Design review of a minibinder against TcrA

The binder covers a largely helical surface of TcrA, a transcriptional regulatory protein from Bacillota. Strands and loops complete the site, which mixes nonpolar side chains with acidic and basic ones.

The target sequence is: MEKPFHLQELEARIRSLTRRKFVQNDICLKCGEIKFDTIKREAYAKEEPVPLTRKENGILEYLLINIGRPVSQEELIEHVWDAAADSFSGAIRVHMSSLRKKLKAKLGYDPIQNKVGEGYKIREKSDR

The starting binder, 63 residues long, is: PDEYERIIRLIIILLRFIKEGDKKKQKVWYKEFKEALEKYKDFDGKEELIAIAEALEPIIKQQ

Predicted complex (target, then binder):
């Protein structure tokens, strides 16, 4: 009775729910001038594409879903990194630095705060 | 932000990892999705999301 076909049915239900809740089909994550399309996995800053690596997309996506609170390196590794494939703590600082530089280049400011002892937090455009 | 909106975004991310076949991320993000459902008790559409979570659980646990 229950086959892998169930997954396709669940996908259709999830997409239907998404359309009903996002009236303009705007499923992008947003914070100020930053936008991330979670389906296409594409980042934008000031409406211009920001070419990001797979890890950078994952970091940005996770920070955008958690606007308003710091996210630790451990939490980022847990949600973004494949522990079986990747070196852990050292790699995250490199990817974070690259992400912050790319966003800053487009925005003119660094939207990611490093809260010492707590982790990283994306800024909600407090400066305009 | 809307609790319902946040939960929908979590399930979109989870679906991506299911499609990619990333077993560890499926479990991690499924946990996040379930915790959000339990945390936000009274909202429109929660029953449908619970049904989706129940349908996903055996798929994720089999991996």
């Amino acid at each position: 009775m229950e086959k892998p076909f169930h997954l396709q049915e669940l996908e259709a239900r999830i997409r239907s729910l998404t359309r009903r809740k996002f009236v303009q089909n705007d499923i992008c994550l947003k914070c100020g001038e930053i936008k991330f399309d979670t389906i296409k996995r594409e980042a934008y800053a000031k409406e211009e594409p920001v070419p990001l690596t797979r890890k950078e997309n994952g970091i940005l996506e996770y920070l955008l879903i958690n606007i308003g609170r710091p996210v630790s390196q451990e939490e980022l590794i847990e949600h973004v990194w494949d522990a079986a494939a990747d070196s852990f703590s050292g790699a995250i600082r490199v990817h974070m630095s690259s992400l912050r530089k790319k966003l800053k280049a487009k925005l003119g400011y660094d939207p990611i705060q490093n809260k010492v002892g707590e982790g990283y937090k994306i800024r909600e455009k407090s400066d305009r | 932000p809307d609790e319902y909106e946040r939960i929908i975004r979590l399930i979109i991310i989870l679906l991506r990892f299911i499609k990619e076949g990333d077993k560890k991320k499926q479990k991690v993000w499924y946990k996040e999705f379930k915790e959000a459902l339990e945390k936000y008790k009274d909202f429109d559409g929660k029953e449908e999301l619970i049904a989706i979570a129940e349908a996903l659980e055996p798929i994720i646990k089999q991996q």

All structures and binding outcomes here are computed predictions, with no measurement behind them. Each trial alters the baseline, the best design so far. The starting binder cannot be placed reliably on the target, so its contacts are unknown.

Trial 1 puts valine in place of both Ile12 and Ile13 in the binder's first helix, glycine in place of loop residue Asp22, and leucine in place of Glu48 in the third helix. Against the target, this variant is predicted to perform worse than the baseline. Its placement is uncertain, leaving no contacts to explain why.

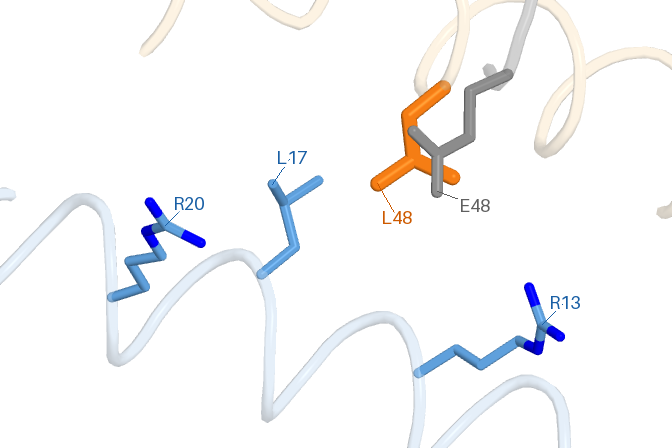
Leucine (orange) in place of Glu48 (gray), with target Arg13, Leu17 and Arg20 (blue). Throughout, dashed lines are the polar contacts of just the one model drawn; the text goes by what most predictions agree on, which may be fewer bonds.

Trial 2 puts isoleucine in place of first-helix Leu15, tyrosine in place of second-helix Lys25, and leucine in place of both Glu48 and Ala51 in the third helix. These substitutions make for a worse predicted binder. The added nonpolar surface brings no settled binding mode.

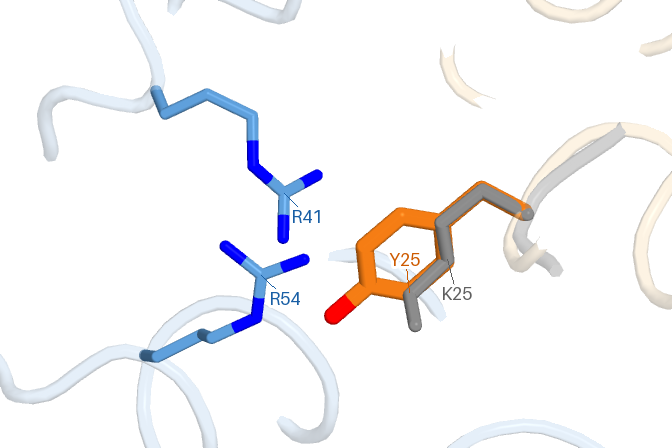
Tyrosine in place of Lys25, with target Arg41 and Arg54, the old binder overlaid on the new pose.

Trial 3 puts leucine in place of Ile13 and serine in place of Glu20, both in the first helix. Predicted binding is impaired, and the modelled complex is too uncertain to suggest a cause.

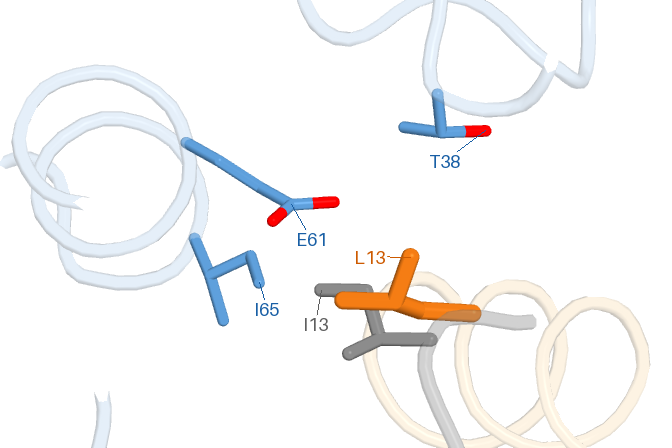
Leucine in place of Ile13, with target Thr38, Glu61 and Ile65.

Trial 4 puts glutamine in place of first-helix Lys19 and tyrosine in place of Lys25. The variant is expected to perform worse than the baseline. It loses two positive charges, but their role cannot be judged without a dependable placement.

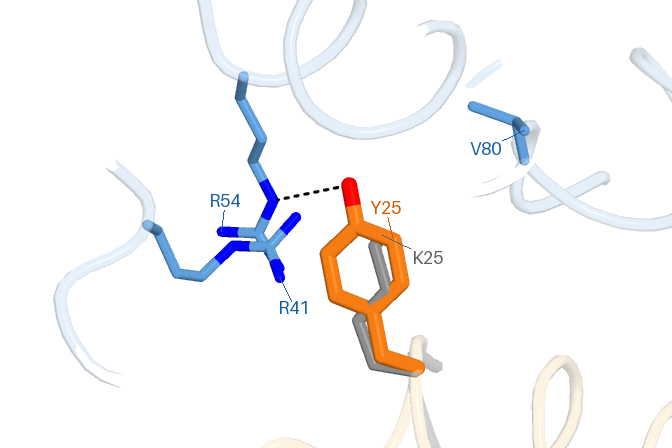
Tyrosine in place of Lys25, with target Arg41, Arg54 and Val80, the old binder overlaid on the new pose.

Trial 5 puts isoleucine in place of both second-helix Glu32 and third-helix Leu49. The pair makes for an essentially unchanged binder in the prediction. Ile32 rests against target Ile65, a natural nonpolar pairing, while Ile49 finds no consistent partner. Neither is kept.

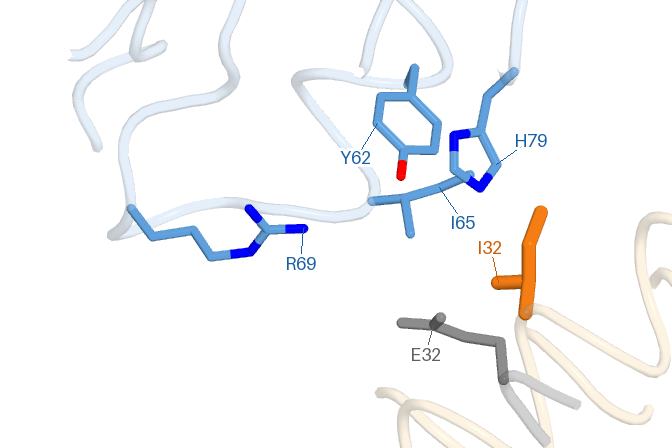
Isoleucine in place of Glu32, with target Tyr62, Ile65 and His79.

Trial 6 puts tryptophan in place of Lys19 and lysine in place of Glu48, adding a large ring and reversing a charge. Computed binding is impaired, with no trustworthy interface to interpret.

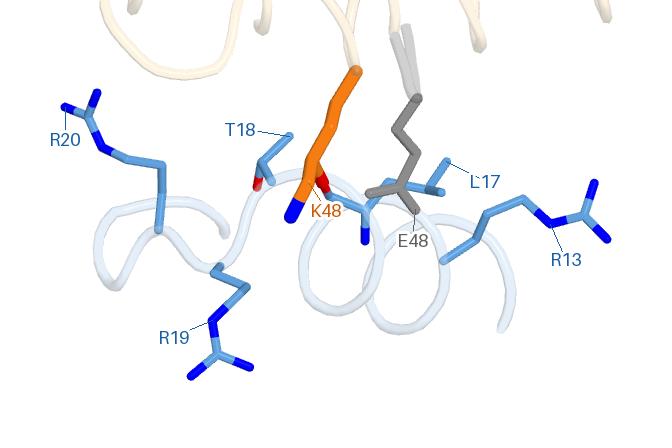
Lysine in place of Glu48, with target Arg13, Leu17 and Arg20.

Trial 7 puts tyrosine in place of Glu48 and glutamate in place of Ala51, moving an acid about one turn along the third helix. The variant is predicted to perform worse than the baseline. Where it sits remains unresolved.

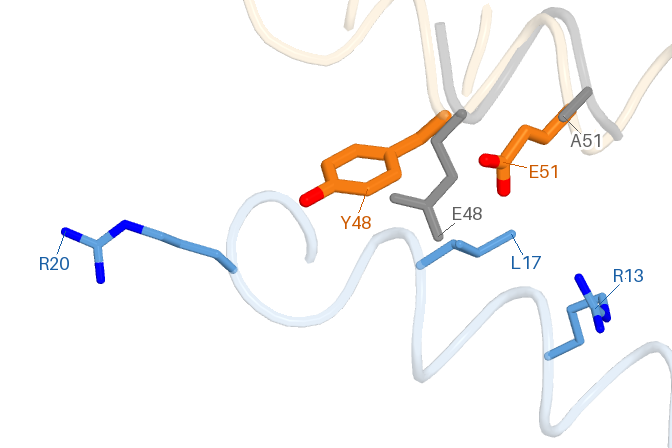
Tyrosine in place of Glu48 and glutamate in place of Ala51, with target Arg13, Leu17 and Arg20.

Trial 8 puts glutamine in place of Tyr4 and tyrosine in place of Arg6, early in the first helix. This makes for a worse predicted binder, again without interpretable contacts.

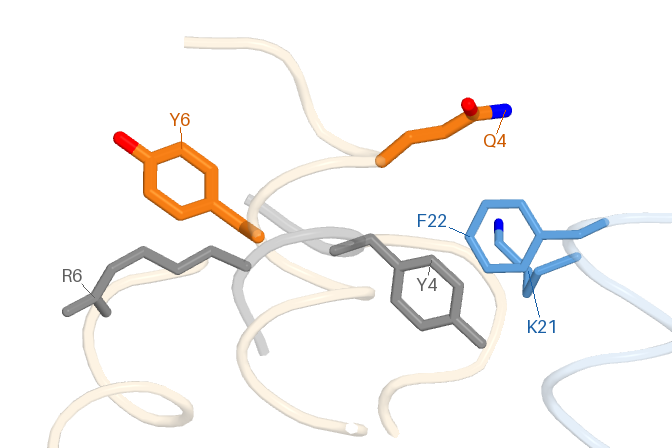
Glutamine in place of Tyr4 and tyrosine in place of Arg6, with target Lys21 and Phe22, the old binder overlaid on the new pose.

Trial 9 puts phenylalanine in place of Tyr4 and alanine in place of Phe17 in the first helix, with alanine in place of Val28 and arginine in place of Glu35 in the second. Predicted binding is about unchanged. Placement stays uncertain, and the set is dropped.

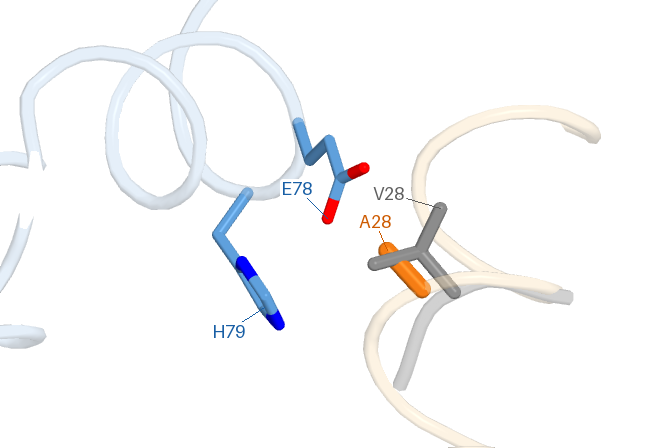
Alanine in place of Val28, with target Glu78 and His79.

Trial 10 puts tyrosine in place of Ile12 and tryptophan in place of Glu32. The variant is expected to perform on par with the baseline. The larger rings establish no clear interface and are not retained.

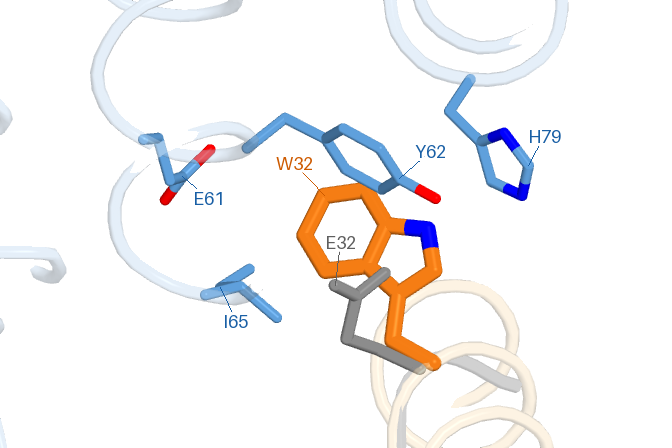
Tryptophan in place of Glu32, with target Tyr62, Ile65 and His79, the old binder overlaid on the new pose.

Trial 11 puts lysine in place of first-helix Ile18 and leucine in place of third-helix Ile52. These make for a worse binder as modelled, and no reliable contacts account for it.

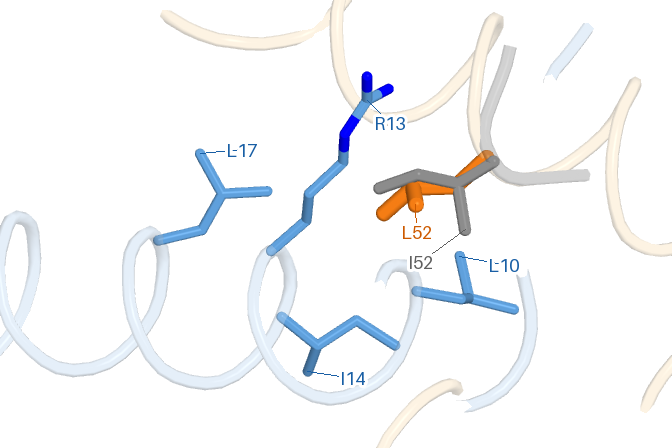
Leucine in place of Ile52, with target Leu10, Arg13, Ile14 and Leu17.

Trial 12, still on the starting design, puts alanine in place of both first-helix Arg9 and second-helix Val28. Predicted binding is greatly improved, and this becomes the baseline. The binder now has a defined position. Ala9 lightly brushes target Ile27, Leu29, Thr38 and Ile65, while Ala28 lies against target Glu78 and His79, its backbone hydrogen-bonding to the latter.

Small side chains plausibly let both helices approach closely, and a long, charged arginine would suit the mostly nonpolar patch poorly. Ala28 brings no evident gain within trial 9's combination, which hints at a role for Ala9, but neither is tested alone.

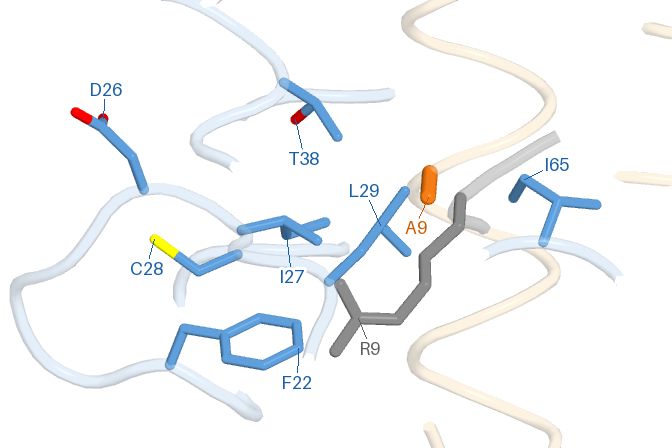
Alanine in place of Arg9, with target Ile27, Leu29, Thr38 and Ile65.

Trial 13 puts arginine in place of Lys24 and aspartate in place of Glu32, both in the second helix. Lys24 touches target Ala83. Glu32 hydrogen-bonds to target Tyr62 and His79 but lies near the like charge of target Glu75. The variant is predicted to perform better than the baseline and replaces it.

Arg24 keeps the old contact and adds hydrogen bonds to the target backbone at Ile77, Trp81 and Asp82. Asp32 retains the bond to target His79, gives up target Tyr62, and no longer approaches the acid. Arginine's extra hydrogen-bond donors, reduced repulsion from the shorter aspartate, or both may explain the gain.

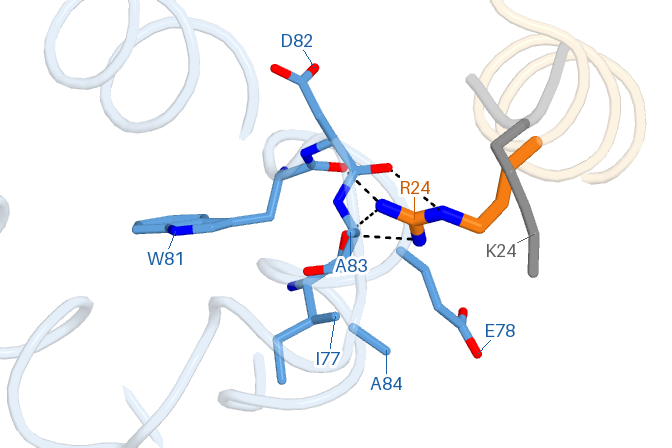
Arginine in place of Lys24, with target Ile77, Trp81, Asp82 and Ala83.

Trial 14 puts tyrosine in place of second-helix Trp29 and glutamate in place of Asp32. Both old residues touch and hydrogen-bond to target His79, and Trp29 also meets target Tyr62. The pair makes for a worse predicted binder. Tyr29 preserves the tryptophan's contacts with a smaller ring, while Glu32 trades target His79 for Tyr62 and again nears target Glu75. Renewed repulsion would fit trial 13, though the ring change may contribute.

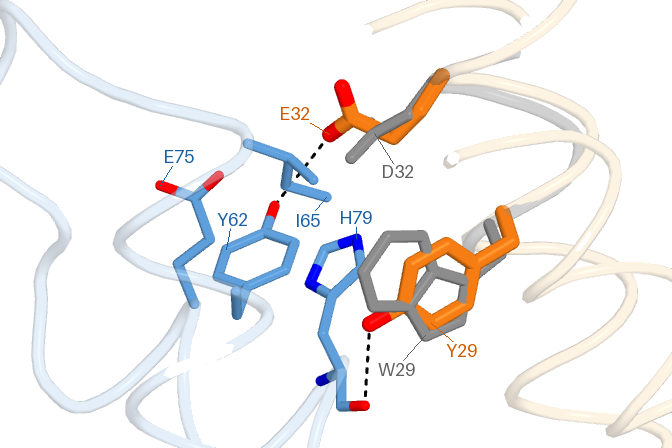
Tyrosine in place of Trp29 and glutamate in place of Asp32, with target Tyr62, Glu75 and His79.

Trial 15 puts phenylalanine in place of Tyr4, valine in place of Glu5 and isoleucine in place of Leu15 in the first helix, plus glutamate in place of Pro58 in the third. Tyr4 touches target Lys21 and hydrogen-bonds to the backbone of target Leu17. Glu5 meets target Phe22, Leu15 meets target Leu10, Glu11 and Ile14, and Pro58 has no regular partner. Predicted binding is improved, and all four substitutions join the baseline.

Phe4 nestles against target Leu17, Lys21 and Phe22, and Val5 against target Phe22 and Ile27, suggesting that this patch prefers nonpolar partners. Ile15 contacts target Leu7 and Glu11, while Glu58 makes no lasting contact. Credit cannot be divided, and Phe4 and Ile15 each appear in earlier combinations that bring no gain.

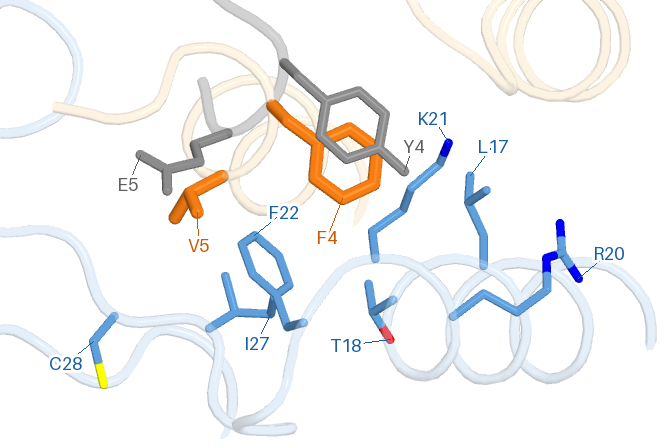
Phenylalanine in place of Tyr4 and valine in place of Glu5, with target Leu17, Lys21, Phe22 and Ile27.

Trial 16 puts serine in place of Asp22, which sits near the like charge of target Asp82, and arginine in place of second-helix Lys31, which has no stable target contact. This makes for a roughly unchanged predicted binder, and the baseline stands. Ser22 removes the charge conflict and Arg31 forms a salt bridge with target Glu78, but binder Arg24 loses its hydrogen bond to that residue's backbone. The effects may cancel, or simply be small.

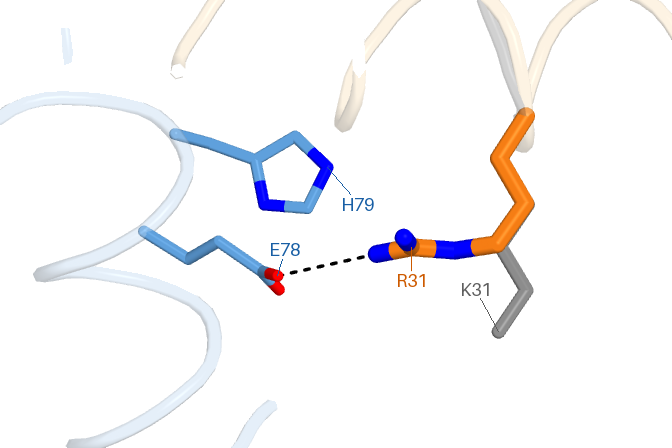
Arginine in place of Lys31, with target Glu78 and His79.

Trial 17 puts leucine in place of both Ile13 and third-helix Ala55. Ile13 fits against target Thr38, Glu61 and Ile65, while Ala55 grazes target Leu10. The variant is predicted to perform far worse than the baseline. Leu13 retains only target Glu61, and binder Ile12 loses target Thr38 and Ile39. Leu55 reaches target His6 and Glu9. Altered branching at position 13 may spoil a close fit, or the bulk at 55 may lever the first helix away.

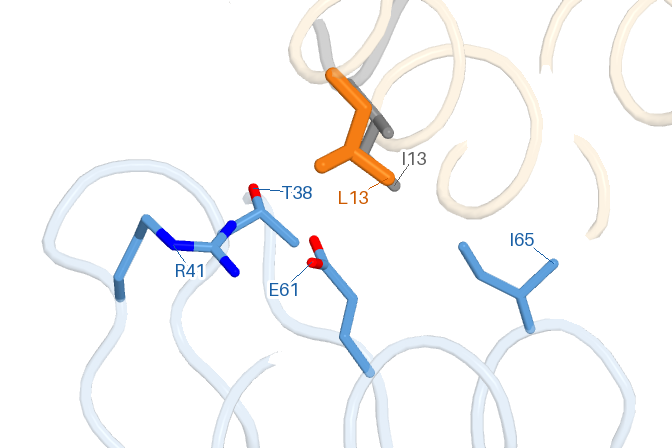
Leucine in place of Ile13, with target Thr38, Arg41, Glu61 and Ile65.

Trial 18 puts tyrosine in place of Ala9, which contacts target Leu29 and Thr38, and histidine in place of Ile13, which contacts target Thr38, Glu61 and Ile65. These make for a far worse predicted binder. Tyr9 keeps alanine's partners, but His13 engages only target Glu61, now with a hydrogen bond. Binder Leu10 loses target Ile65, and binder Ile12 again loses target Thr38 and Ile39. One or both rings probably keep the helix from seating closely.

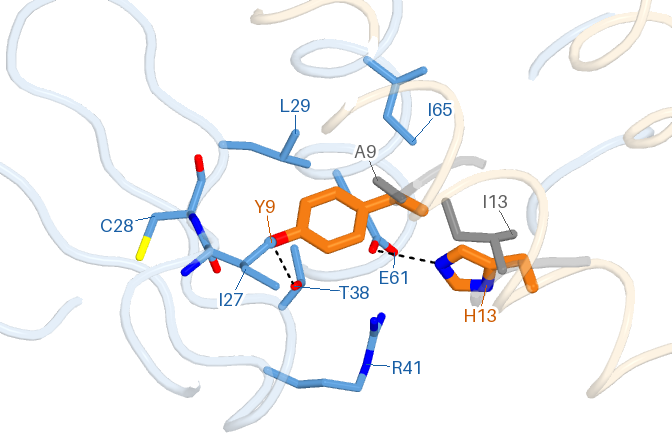
Tyrosine in place of Ala9 and histidine in place of Ile13, with target Leu29, Thr38, Glu61 and Ile65.

The best design comes from trial 15 and also carries the substitutions of trials 12 and 13. It has a confidently modelled interface and is predicted to bind far better than the start.

Its sequence is: PDEFVRIIALIIILIRFIKEGDKRKQKAWYKDFKEALEKYKDFDGKEELIAIAEALEEIIKQQ

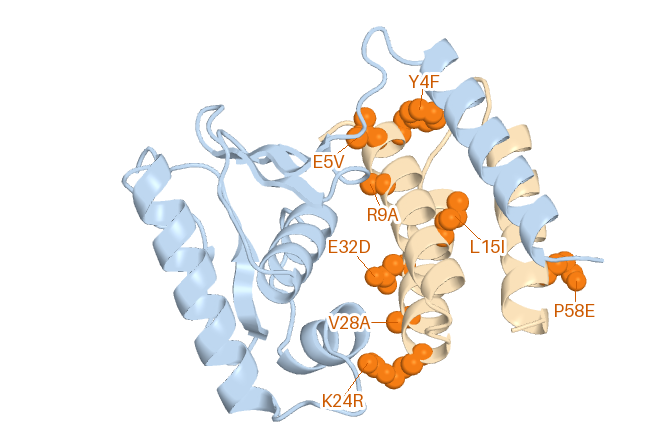
The final complex, with the target pale blue, the binder pale orange and side chains that differ from the start as orange spheres.

The predictions favor a closely seated, mostly nonpolar face on the binder's first helix. Phe4 and Val5 cover the patch around target Phe22, a small Ala9 faces target Leu29 and Thr38, and Ile12 and Ile13 together meet target Thr38, Ile39 and Ile65. Salt bridges flank this face, joining binder Arg16, Lys19, Asp44 and Glu48 to target Glu61, Glu11, Lys21 and Arg20, respectively. On the second helix, the favored arrangement surrounds target His79 with a small Ala28, an aromatic Trp29 and a short, acidic Asp32, while the binder's long, basic Arg24 and Lys25 hydrogen-bond to nearby target backbone.

The predictions discourage bulk at binder position 9, a longer acid at 32, and replacing Ile13, where variants carrying valine, leucine or histidine all fare worse. Every variant lacking Glu48 also fares worse, though none has a reliable placement. Because substitutions always come in groups, each of these preferences remains an inference.